Substitutions in a nanobody against dynein light chain, one variant at a time

The target is dynein light chain, in the form modelled here: MADKSELNINSNDKVVVKSVDMADEQQEVAIQLAQTSLAKFTTEKDVAANIKKEFDRKYLPNWHCIVGRSFGSYVTHETRQFIYFYVNDTAILLFKTS
The starting nanobody, numbered straight along the chain: QVQLQESGGGLVQAGGSLRLSCAGSGRGVSYMVMAWFRQAPGKEREFVSSIGAFPGVTVYRDSVKGRFTIARDNAANAVYLQMNSLKPEDTAVYYCAAKRPRTNKDYWGQGTQVTVSS

Predicted structure:
Amino acid sequence: MADKSELNINSNDKVVVKSVDMADEQQEVAIQLAQTSLAKFTTEKDVAANIKKEFDRKYLPNWHCIVGRSFGSYVTHETRQFIYFYVNDTAILLFKTS
Amino acid sequence: QVQLQESGGGLVQAGGSLRLSCAGSGRGVSYMVMAWFRQAPGKEREFVSSIGAFPGVTVYRDSVKGRFTIARDNAANAVYLQMNSLKPEDTAVYYCAAKRPRTNKDYWGQGTQVTVSS
């Protein structure tokens, strides 16, 4: 009943990091940004655009973001600049290239 | 280990104001979602307000919207709750809480008493 699900706007989300090469603090930023973007935007394209644009602004370009329910991927990324995770049933791939 | 310490509680007349503070310490506090909860005698703990780290999205319980304002100061590792237009039903122990989104781990302060007299 009084679990911690009410702590934030997305407290009931199930977050699973599937693959990562990224500092812990940056991972927290990516996850929170994904949660707020999913709550704010209705299309996967707009969610991905918002995440990419905010990461470019905060961490400098060039970030790339893919959002979807199910997809395969194989990408090259800068060291320490890659995360692949789920928020509930939505997969988010986020990585940086030169 | 994250530790949270509330302060600023006290006795105030209805219509008055109080500002609660929560000092956070520990690894990565500035990246956590911060929140205030409250618990009145004989009632379950209830959500009051939260603020994200990035973006700094705020959420309020409906009954406090327009009266309470949450803010955070990452340089001080602190979060604040400005409580205006206080009512007797706001009387409760107020708890600071933090959530680490990556692990979904929660941390709680020990609480500060707020008493609003009519």

Every structure described below, and every rise, fall or absence of change in binding, is a computational estimate and not a laboratory measurement.

The first variant is Y31S, in CDR1 of the nanobody. In the parent sequence, Y31 lies against E25, E28 and V29 on a helix of the target, and its backbone hydrogen-bonds to the target's Q32. Serine keeps a hydroxyl but gives up the aromatic ring. Does Y31S hurt the binder's binding?

Result: No, predicted binding is essentially unchanged, and the parent sequence stays as it was. S31 still touches E25 and E28 and keeps the backbone hydrogen bond to Q32; only the contact with V29 goes. The likely reason is that a small polar residue sits comfortably beside two acidic side chains, so little depends on the ring.

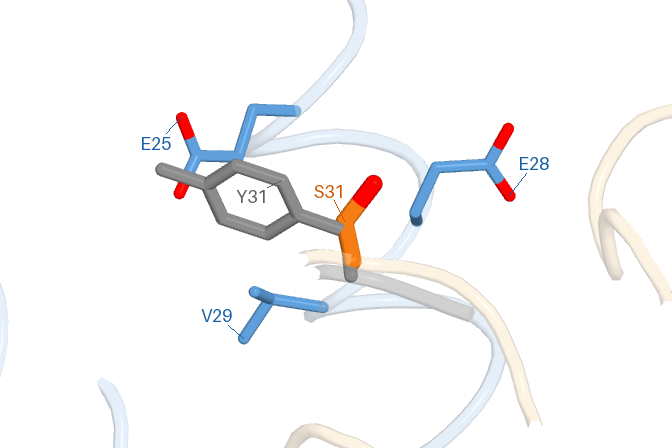
Close-up of Y31S, with the old side chain in gray, the new one in orange and target residues E25, E28 and V29 in blue. Here and below, any dashes link polar atoms that lie close in one sampled model; only those that persist from model to model count as bonds in the text.

Next comes A98P, at the start of CDR3. A98 has no steady contact with the target in the parent sequence, so whatever this substitution does must come mostly through the nanobody itself. Proline is the residue that most restricts its own backbone. Should I prioritize A98P when choosing which binders to make?

Result: No, deprioritize it; predicted binding falls by a large margin, and the parent sequence is kept. The model finds no dependable placement for this variant on the target, so there are no new contacts to read. Lost contacts cannot explain the drop, since A98 had none. Proline's rigidity disturbing the CDR3 loop is a plausible cause, but only an inference.

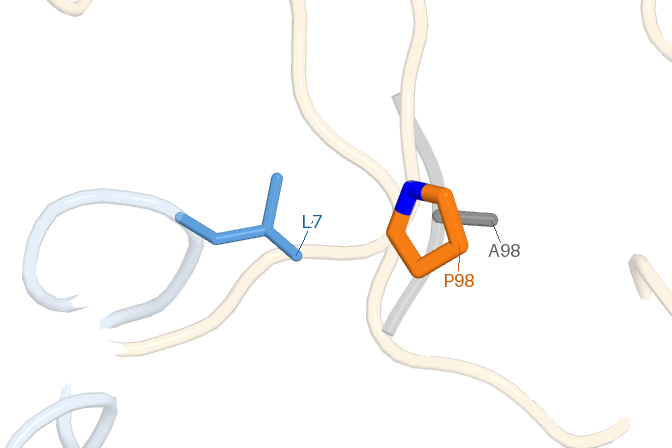
A98P laid onto the pose of the earlier design, with target residue L7 drawn.

V33G is a substitution in CDR1. V33 is a small, greasy residue that rests against the target's Q32. Glycine removes the side chain altogether. How would you characterise the binding outcome of V33G?

Result: Impaired binding, by prediction, and the parent sequence does not change. With glycine here, the modelled complex is no longer reliable enough to assign contacts. The probable reason is simple: glycine has no side chain to fill the space valine occupied, and it leaves the backbone more flexible.

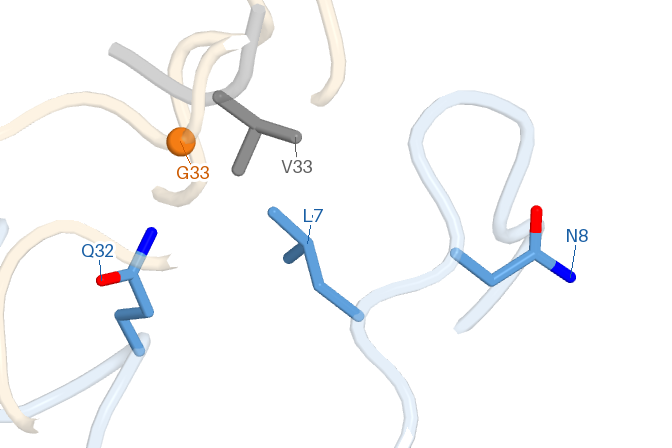
Close-up of V33G, with target residues L7, N8 and Q32 drawn.

F54I falls in CDR2. F54 reaches three residues of the target: V29, E54 and the aliphatic part of the surface around K58. Isoleucine is also hydrophobic, but smaller and not aromatic. Would you classify the F54I variant as affinity-enhancing, affinity-reducing, or neutral toward the target?

Result: Affinity-reducing, according to the prediction, so the parent sequence stands. I54 still touches V29 and K58 but no longer E54. Elsewhere, the nanobody's F47 loses its contact with E6 and its R102 loses one with D24. Isoleucine keeps the greasy character, so the likely shortfall is size: it covers less of the target than the broad phenylalanine ring.

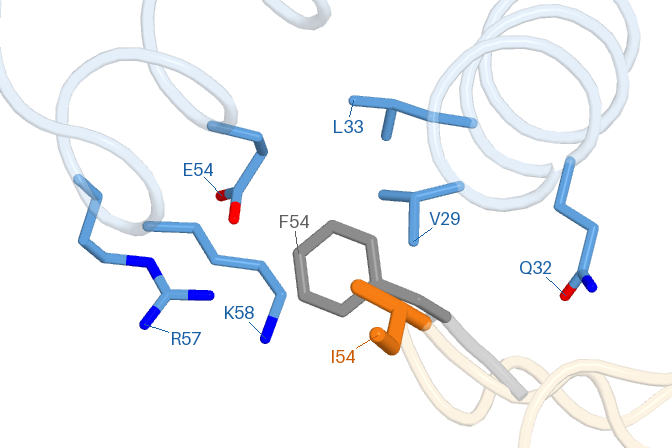
Close-up of F54I, with target residues V29, Q32, L33, E54, R57 and K58 drawn.

The next variant combines R27K + P101D + R102Y + N104V. R27, in CDR1, only grazes the target's E25, and N104, in CDR3, only grazes S11. P101 rests on Q32. R102 does far more: it touches D24, Q27, E28 and I31, forms salt bridges with D24 and E28, and hydrogen-bonds to E28 through its backbone. Does R27K + P101D + R102Y + N104V hurt the binder's binding?

Result: Yes, it is predicted to hurt binding badly, and none of the four substitutions is carried forward. No trustworthy arrangement of the complex emerges. Taken together, the changes remove the positive charge of R102 and add a negative one at position 101, a poor trade beside the acidic D24 and E28. This variant alone cannot say which substitution does the damage.

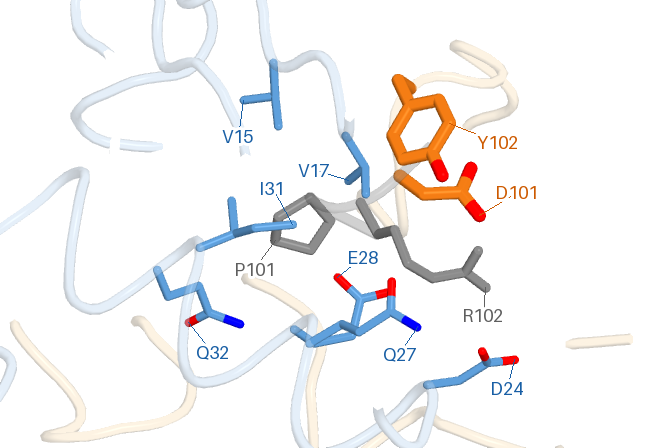
P101D and R102Y laid onto the pose of the earlier design, with target residues V15, V17, D24, Q27, E28, I31 and Q32 drawn.

P101D can also be tried alone. In the parent sequence, P101 is a compact nonpolar residue in CDR3 that sits on the target's Q32, next door to the R102 that pairs with E28. Aspartate replaces it with an acid. Should I prioritize P101D when choosing which binders to make?

Result: No, deprioritize it; predicted binding falls steeply, and the parent sequence is unchanged. Once more the model cannot place the nanobody with any certainty. This single substitution is enough to cause a large loss without the other three. Negative charge close to the target's E28 is the likely problem, along with the loss of a nonpolar contact surface.

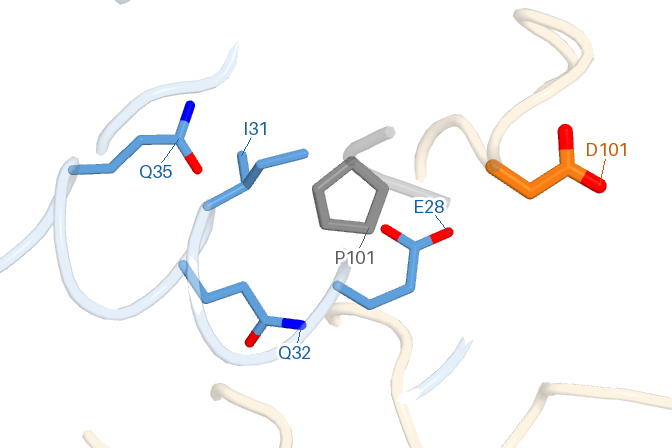
P101D laid onto the pose of the earlier design, with target residues E28, I31, Q32 and Q35 drawn.

G52L puts a side chain where there was none. G52 is in CDR2 and makes only a marginal contact with the target's Q32. Leucine is much larger and hydrophobic. How would you characterise the binding outcome of G52L?

Result: Improved binding, by prediction, and G52L becomes part of the new parent sequence. L52 now rests firmly against Q32. The gain comes despite two losses elsewhere, F47 with E6 and P55 with L33. A reasonable inference is that leucine fills space at the interface that glycine left open, and that this outweighs the contacts given up.

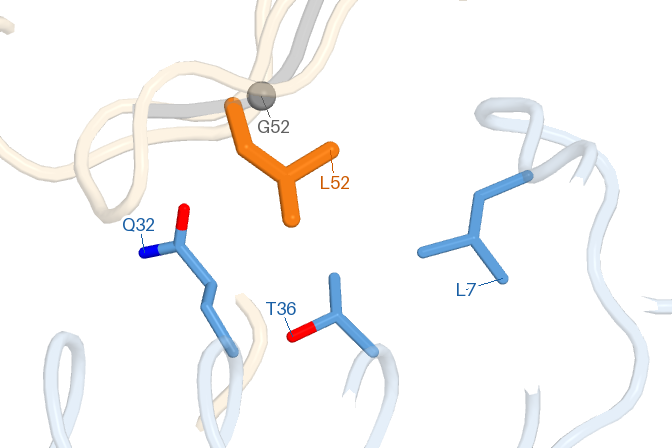
Close-up of G52L, with target residues L7, Q32 and T36 drawn.

Working from the G52L parent, the next variant is V33T + R100Y + P101E + R102S. V33 touches the target's Q32, R100 only brushes E28, and P101 touches I31 and Q32. R102 still holds its salt bridges to D24 and E28, its backbone hydrogen bond to E28, and its contacts with Q27 and I31. Would you classify the V33T + R100Y + P101E + R102S variant as affinity-enhancing, affinity-reducing, or neutral toward the target?

Result: Affinity-reducing, the prediction says, and the parent sequence is retained. There are new contacts: T33 with N10, Y100 with E28, and a backbone hydrogen bond from E101 to E28. S102 keeps two hydrogen bonds to E28 but loses the salt bridges. S50 gains a hydrogen bond to N10, while Y31, F47 and V59 each lose a contact. Swapping two arginines for neutral residues and adding an acid probably suits this acidic patch poorly, though the four effects cannot be separated.

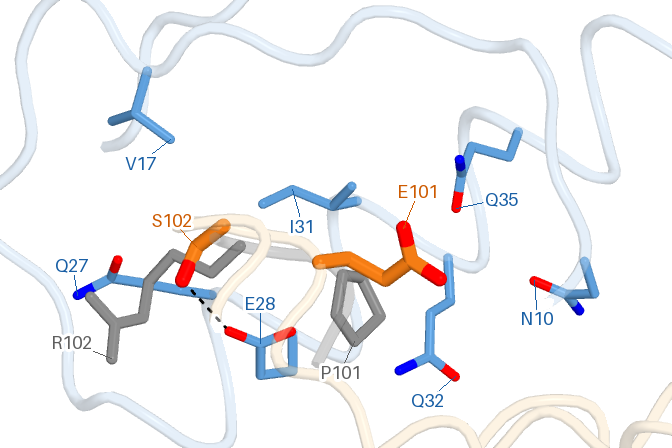
Close-up of P101E and R102S, with target residues N10, V17, Q27, E28, I31, Q32 and Q35 drawn.

R27P + Y31D + S50N + N104H spreads its substitutions over all three CDRs. R27 grazes the target's E25, and N104 grazes D13. Y31 touches E25, E28 and V29 and has its backbone hydrogen bond to Q32. S50, in CDR2, uses its side chain to hydrogen-bond to the backbone of L7. Does R27P + Y31D + S50N + N104H hurt the binder's binding?

Result: Yes, binding is predicted to drop sharply, and the parent sequence stays. The model offers no believable pose from which to read contacts. The set removes a positive charge at position 27 and places a negative one at position 31, facing E25 and E28, so charge repulsion is a likely contributor. How much each substitution matters is unknown.

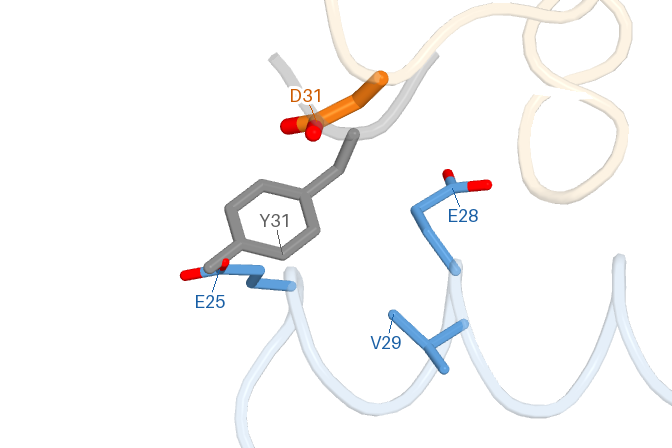
Close-up of Y31D, with target residues E25, E28 and V29 drawn.

The next combination is R27K + S50V + A98I + N104S. In the parent sequence R27, A98 and N104 make only slight contacts, with the target's E25, I9 and D13 respectively. S50 has the clearest role, its side-chain hydrogen bond to the backbone of L7. Should I prioritize R27K + S50V + A98I + N104S when choosing which binders to make?

Result: No, deprioritize it; predicted binding falls, and the parent sequence is kept. The nanobody shifts on the target, and none of the four new residues holds a steady contact. R100 gains a salt bridge with E28, P101 meets V15 and R102 meets V17, but Y31 loses V29, and A35 and F37 both lose I9. Valine cannot replace serine's side-chain hydrogen bond, which may be part of the cost, but the substitutions came together and cannot be ranked.

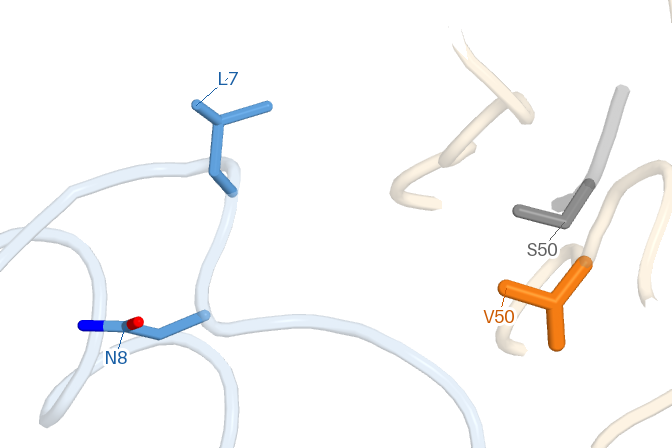
Close-up of S50V, with target residues L7 and N8 drawn.

Y31S returns, this time on the parent sequence that carries L52. The tyrosine's surroundings are as before: E25, E28 and V29 of the target, plus the backbone hydrogen bond to Q32. How would you characterise the binding outcome of Y31S?

Result: Unchanged binding, by prediction, so the parent sequence keeps its tyrosine. S31 again holds E25, E28 and the hydrogen bond to Q32 while giving up V29, and S50 picks up a contact with N8. The same inference fits: the contacts that survive are ones a small polar residue can make.

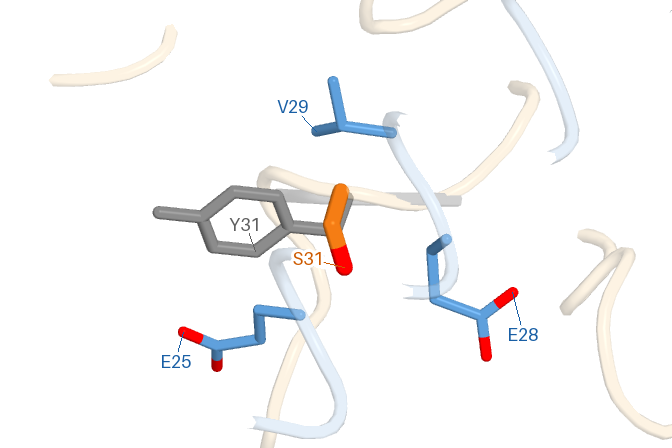
Close-up of Y31S in the parent carrying L52, with target residues E25, E28 and V29 drawn.

Now Y31S is joined by three others, in Y31S + M32L + R102T + N104G. Y31 has the contacts just described. M32 has no steady contact with the target, and N104 only grazes D13. R102 is the major player, with its salt bridges to D24 and E28, its backbone hydrogen bond to E28, and its packing on Q27 and I31. Would you classify the Y31S + M32L + R102T + N104G variant as affinity-enhancing, affinity-reducing, or neutral toward the target?

Result: Affinity-enhancing, as predicted, and all four substitutions enter the parent sequence. The nanobody shifts. T102 touches Q27, E28 and I31 and makes two hydrogen bonds to E28, one through its backbone. L32 slightly touches Q32. R100 now forms a salt bridge with E28, and P101 also meets E28. It appears that R100 takes over the charge pairing while threonine, small and polar, fits beside it. Y31S was neutral alone, so the gain probably lies with the other three or with the combination.

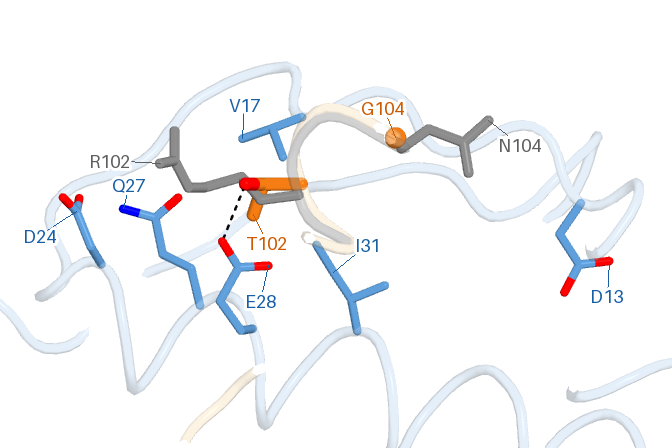
Close-up of R102T and N104G, with target residues D13, V17, D24, Q27, E28 and I31 drawn.

From this new parent comes G28D + V59W + R100L + D106N. G28 grazes the target's E25, V59 rests on L7, and D106 has no steady contact. R100 packs on E28 and forms a salt bridge with it. Does G28D + V59W + R100L + D106N hurt the binder's binding?

Result: Yes, the predicted loss is large, and the parent sequence is unchanged. W59 moves to K4 and S5, and L100 still touches E28 but cannot pair with its charge. R27 switches its salt bridge from D24 to E28, S31 and K99 gain hydrogen bonds, and the contacts of L52 with Q32 and T102 with Q27 disappear. Losing a positive charge at 100 and adding a negative one at 28 likely works against an acidic surface, but the shares are not separable.

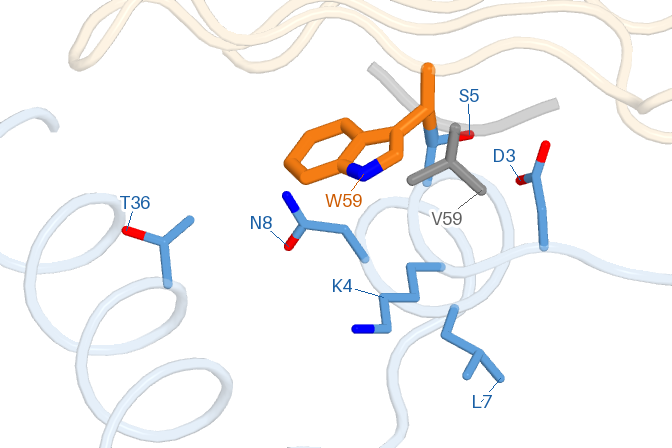
Close-up of V59W, with target residues D3, K4, S5, L7, N8 and T36 drawn.

G56L is in CDR2, at a position with no steady contact with the target. Leucine adds a sizeable hydrophobic side chain. Should I prioritize G56L when choosing which binders to make?

Result: Yes, prioritize it; predicted binding rises, and L56 joins the parent sequence. Yet L56 has no steady contact with the target either, so the contacts do not explain the gain. An effect on the CDR2 loop itself is possible, but nothing here shows it.

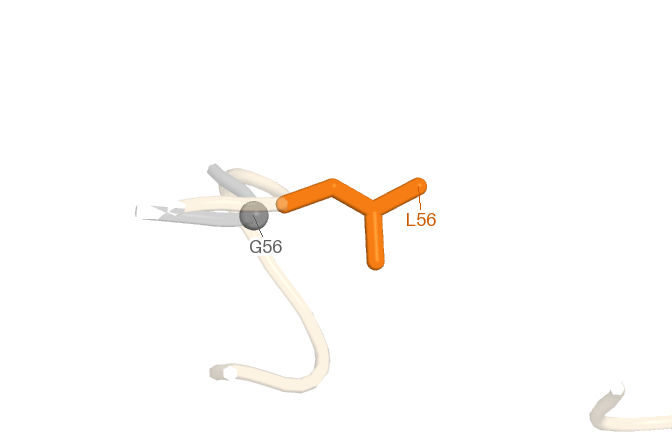
Close-up of G56L, with no target residue close enough to be drawn.

K105T, late in CDR3, also concerns a residue that has no steady contact with the target. It trades a long, positively charged side chain for a short polar one. How would you characterise the binding outcome of K105T?

Result: Unchanged binding, by prediction, and the parent sequence keeps its lysine. T105 makes no steady contact, just like K105. The simplest reading is that this side chain sits too far from the target for its charge to matter much.

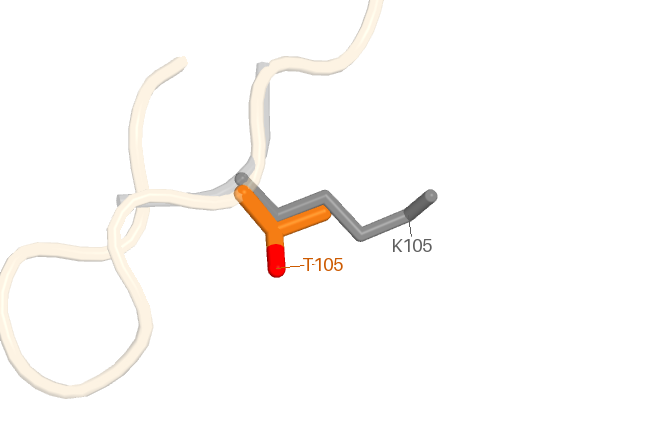
Close-up of K105T, with no target residue close enough to be drawn.

L32V is a very conservative substitution in CDR1. L32 makes only a light contact with the target's Q32, and valine is a slightly smaller hydrophobic residue. Would you classify the L32V variant as affinity-enhancing, affinity-reducing, or neutral toward the target?

Result: Affinity-reducing, and strongly so in the prediction; L32 stays in the parent sequence. V32 itself lightly touches both E28 and Q32, and S31 gains a hydrogen bond to E28. However, T102 loses both of its hydrogen bonds to E28. That loss is the likeliest reason, although why so modest a change at position 32 should cause it is not clear from the contacts.

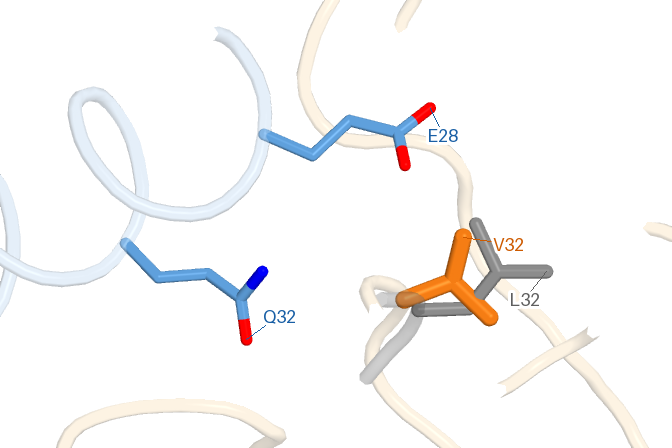
Close-up of L32V, with target residues E28 and Q32 drawn.

T102W tests the middle of CDR3 directly. T102 rests on the target's Q27, E28 and I31 and makes two hydrogen bonds to E28. Tryptophan is far larger, and mostly hydrophobic. Does T102W hurt the binder's binding?

Result: Yes, it is predicted to hurt binding severely, and the parent sequence keeps threonine. The model no longer gives a dependable complex. The probable reason is bulk: a large aromatic side chain is unlikely to fit in a space that suits small threonine.

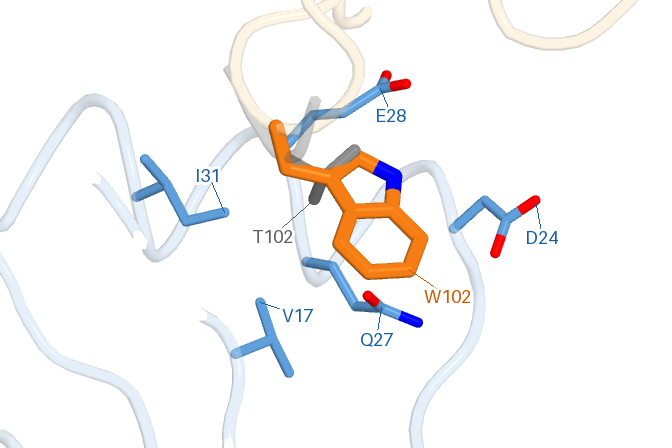
Close-up of T102W, with target residues V17, D24, Q27, E28 and I31 drawn.

D106V is near the end of CDR3. D106 has no steady contact with the target. Valine removes its negative charge and replaces it with a small hydrophobic side chain. Should I prioritize D106V when choosing which binders to make?

Result: Yes, prioritize it; predicted binding rises, and V106 becomes part of the parent sequence. V106 makes no steady contact with the target, so the gain has no explanation in the contacts.

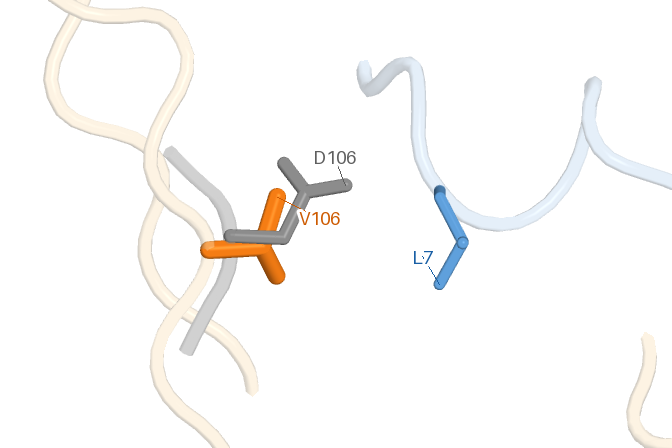
Close-up of D106V, with target residue L7 drawn.

The last variant is G28L + V33I + P55L + K99S. G28 grazes the target's E25. V33 touches I9 and Q32, P55 sits on L33 and T36, and K99 rests against I9. How would you characterise the binding outcome of G28L + V33I + P55L + K99S?

Result: Impaired binding, by a wide margin in the prediction, so the parent sequence stands. The complex cannot be modelled with any assurance. Three of the four positions had settled contacts, and changing their size and shape together probably disrupts the fit, but no single substitution can be blamed.

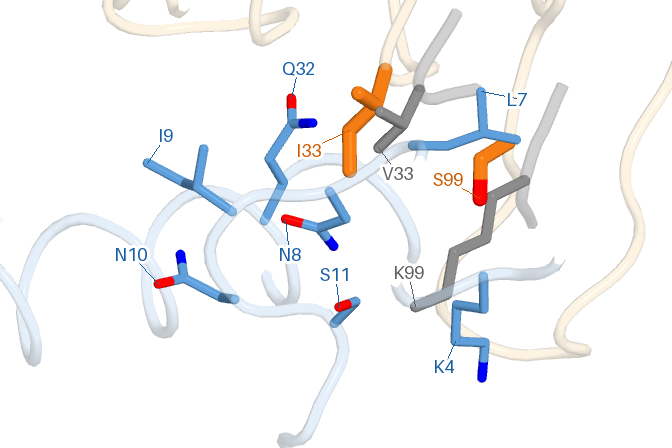
Close-up of V33I and K99S, with target residues K4, L7, N8, I9, N10, S11 and Q32 drawn.

The best design overall is therefore the parent sequence after D106V, which carries Y31S, M32L, G52L, G56L, R102T, N104G and D106V and is predicted to bind far better than the starting nanobody: QVQLQESGGGLVQAGGSLRLSCAGSGRGVSSLVMAWFRQAPGKEREFVSSILAFPLVTVYRDSVKGRFTIARDNAANAVYLQMNSLKPEDTAVYYCAAKRPTTGKVYWGQGTQVTVSS

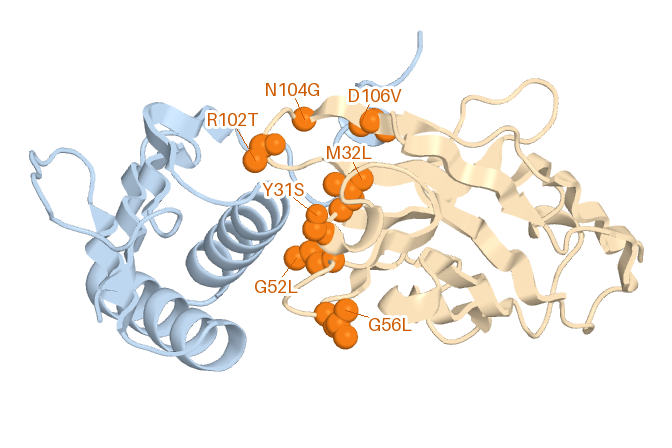
The whole final complex, with the target in pale blue, the binder in pale orange and the side chains that differ from the start as orange spheres.

What does this target want from a binder? The predictions favor a nanobody that addresses the acidic helix around D24, E25 and E28 with positive charge and small polar groups, and the neighboring surface with hydrophobic side chains. In the final model, R27 pairs with D24 and R100 with E28, and both variants that replaced R100 lost ground, though always alongside other changes. At 102, a small threonine that hydrogen-bonds to E28 is favored over bulky tryptophan. Serine at 31 does as well as tyrosine.

For the hydrophobic part, the predictions favor phenylalanine at 54 over isoleucine, leucine at 52 over glycine, and valine at 33 over glycine. Proline at 101, which meets E28, I31 and Q32, is best left alone. P55 and K99 also make contacts worth keeping, although they were only changed in company.

The clearest things to avoid are an acid at 101 and a proline at 98. Acids at 28 and 31 appeared only in combinations that failed, so the case against them is weaker but points the same way. Finally, contacts are not everything: leucine at 32 is strongly preferred to valine despite barely meeting the target, and the gains from leucine at 56 and valine at 106 remain unexplained.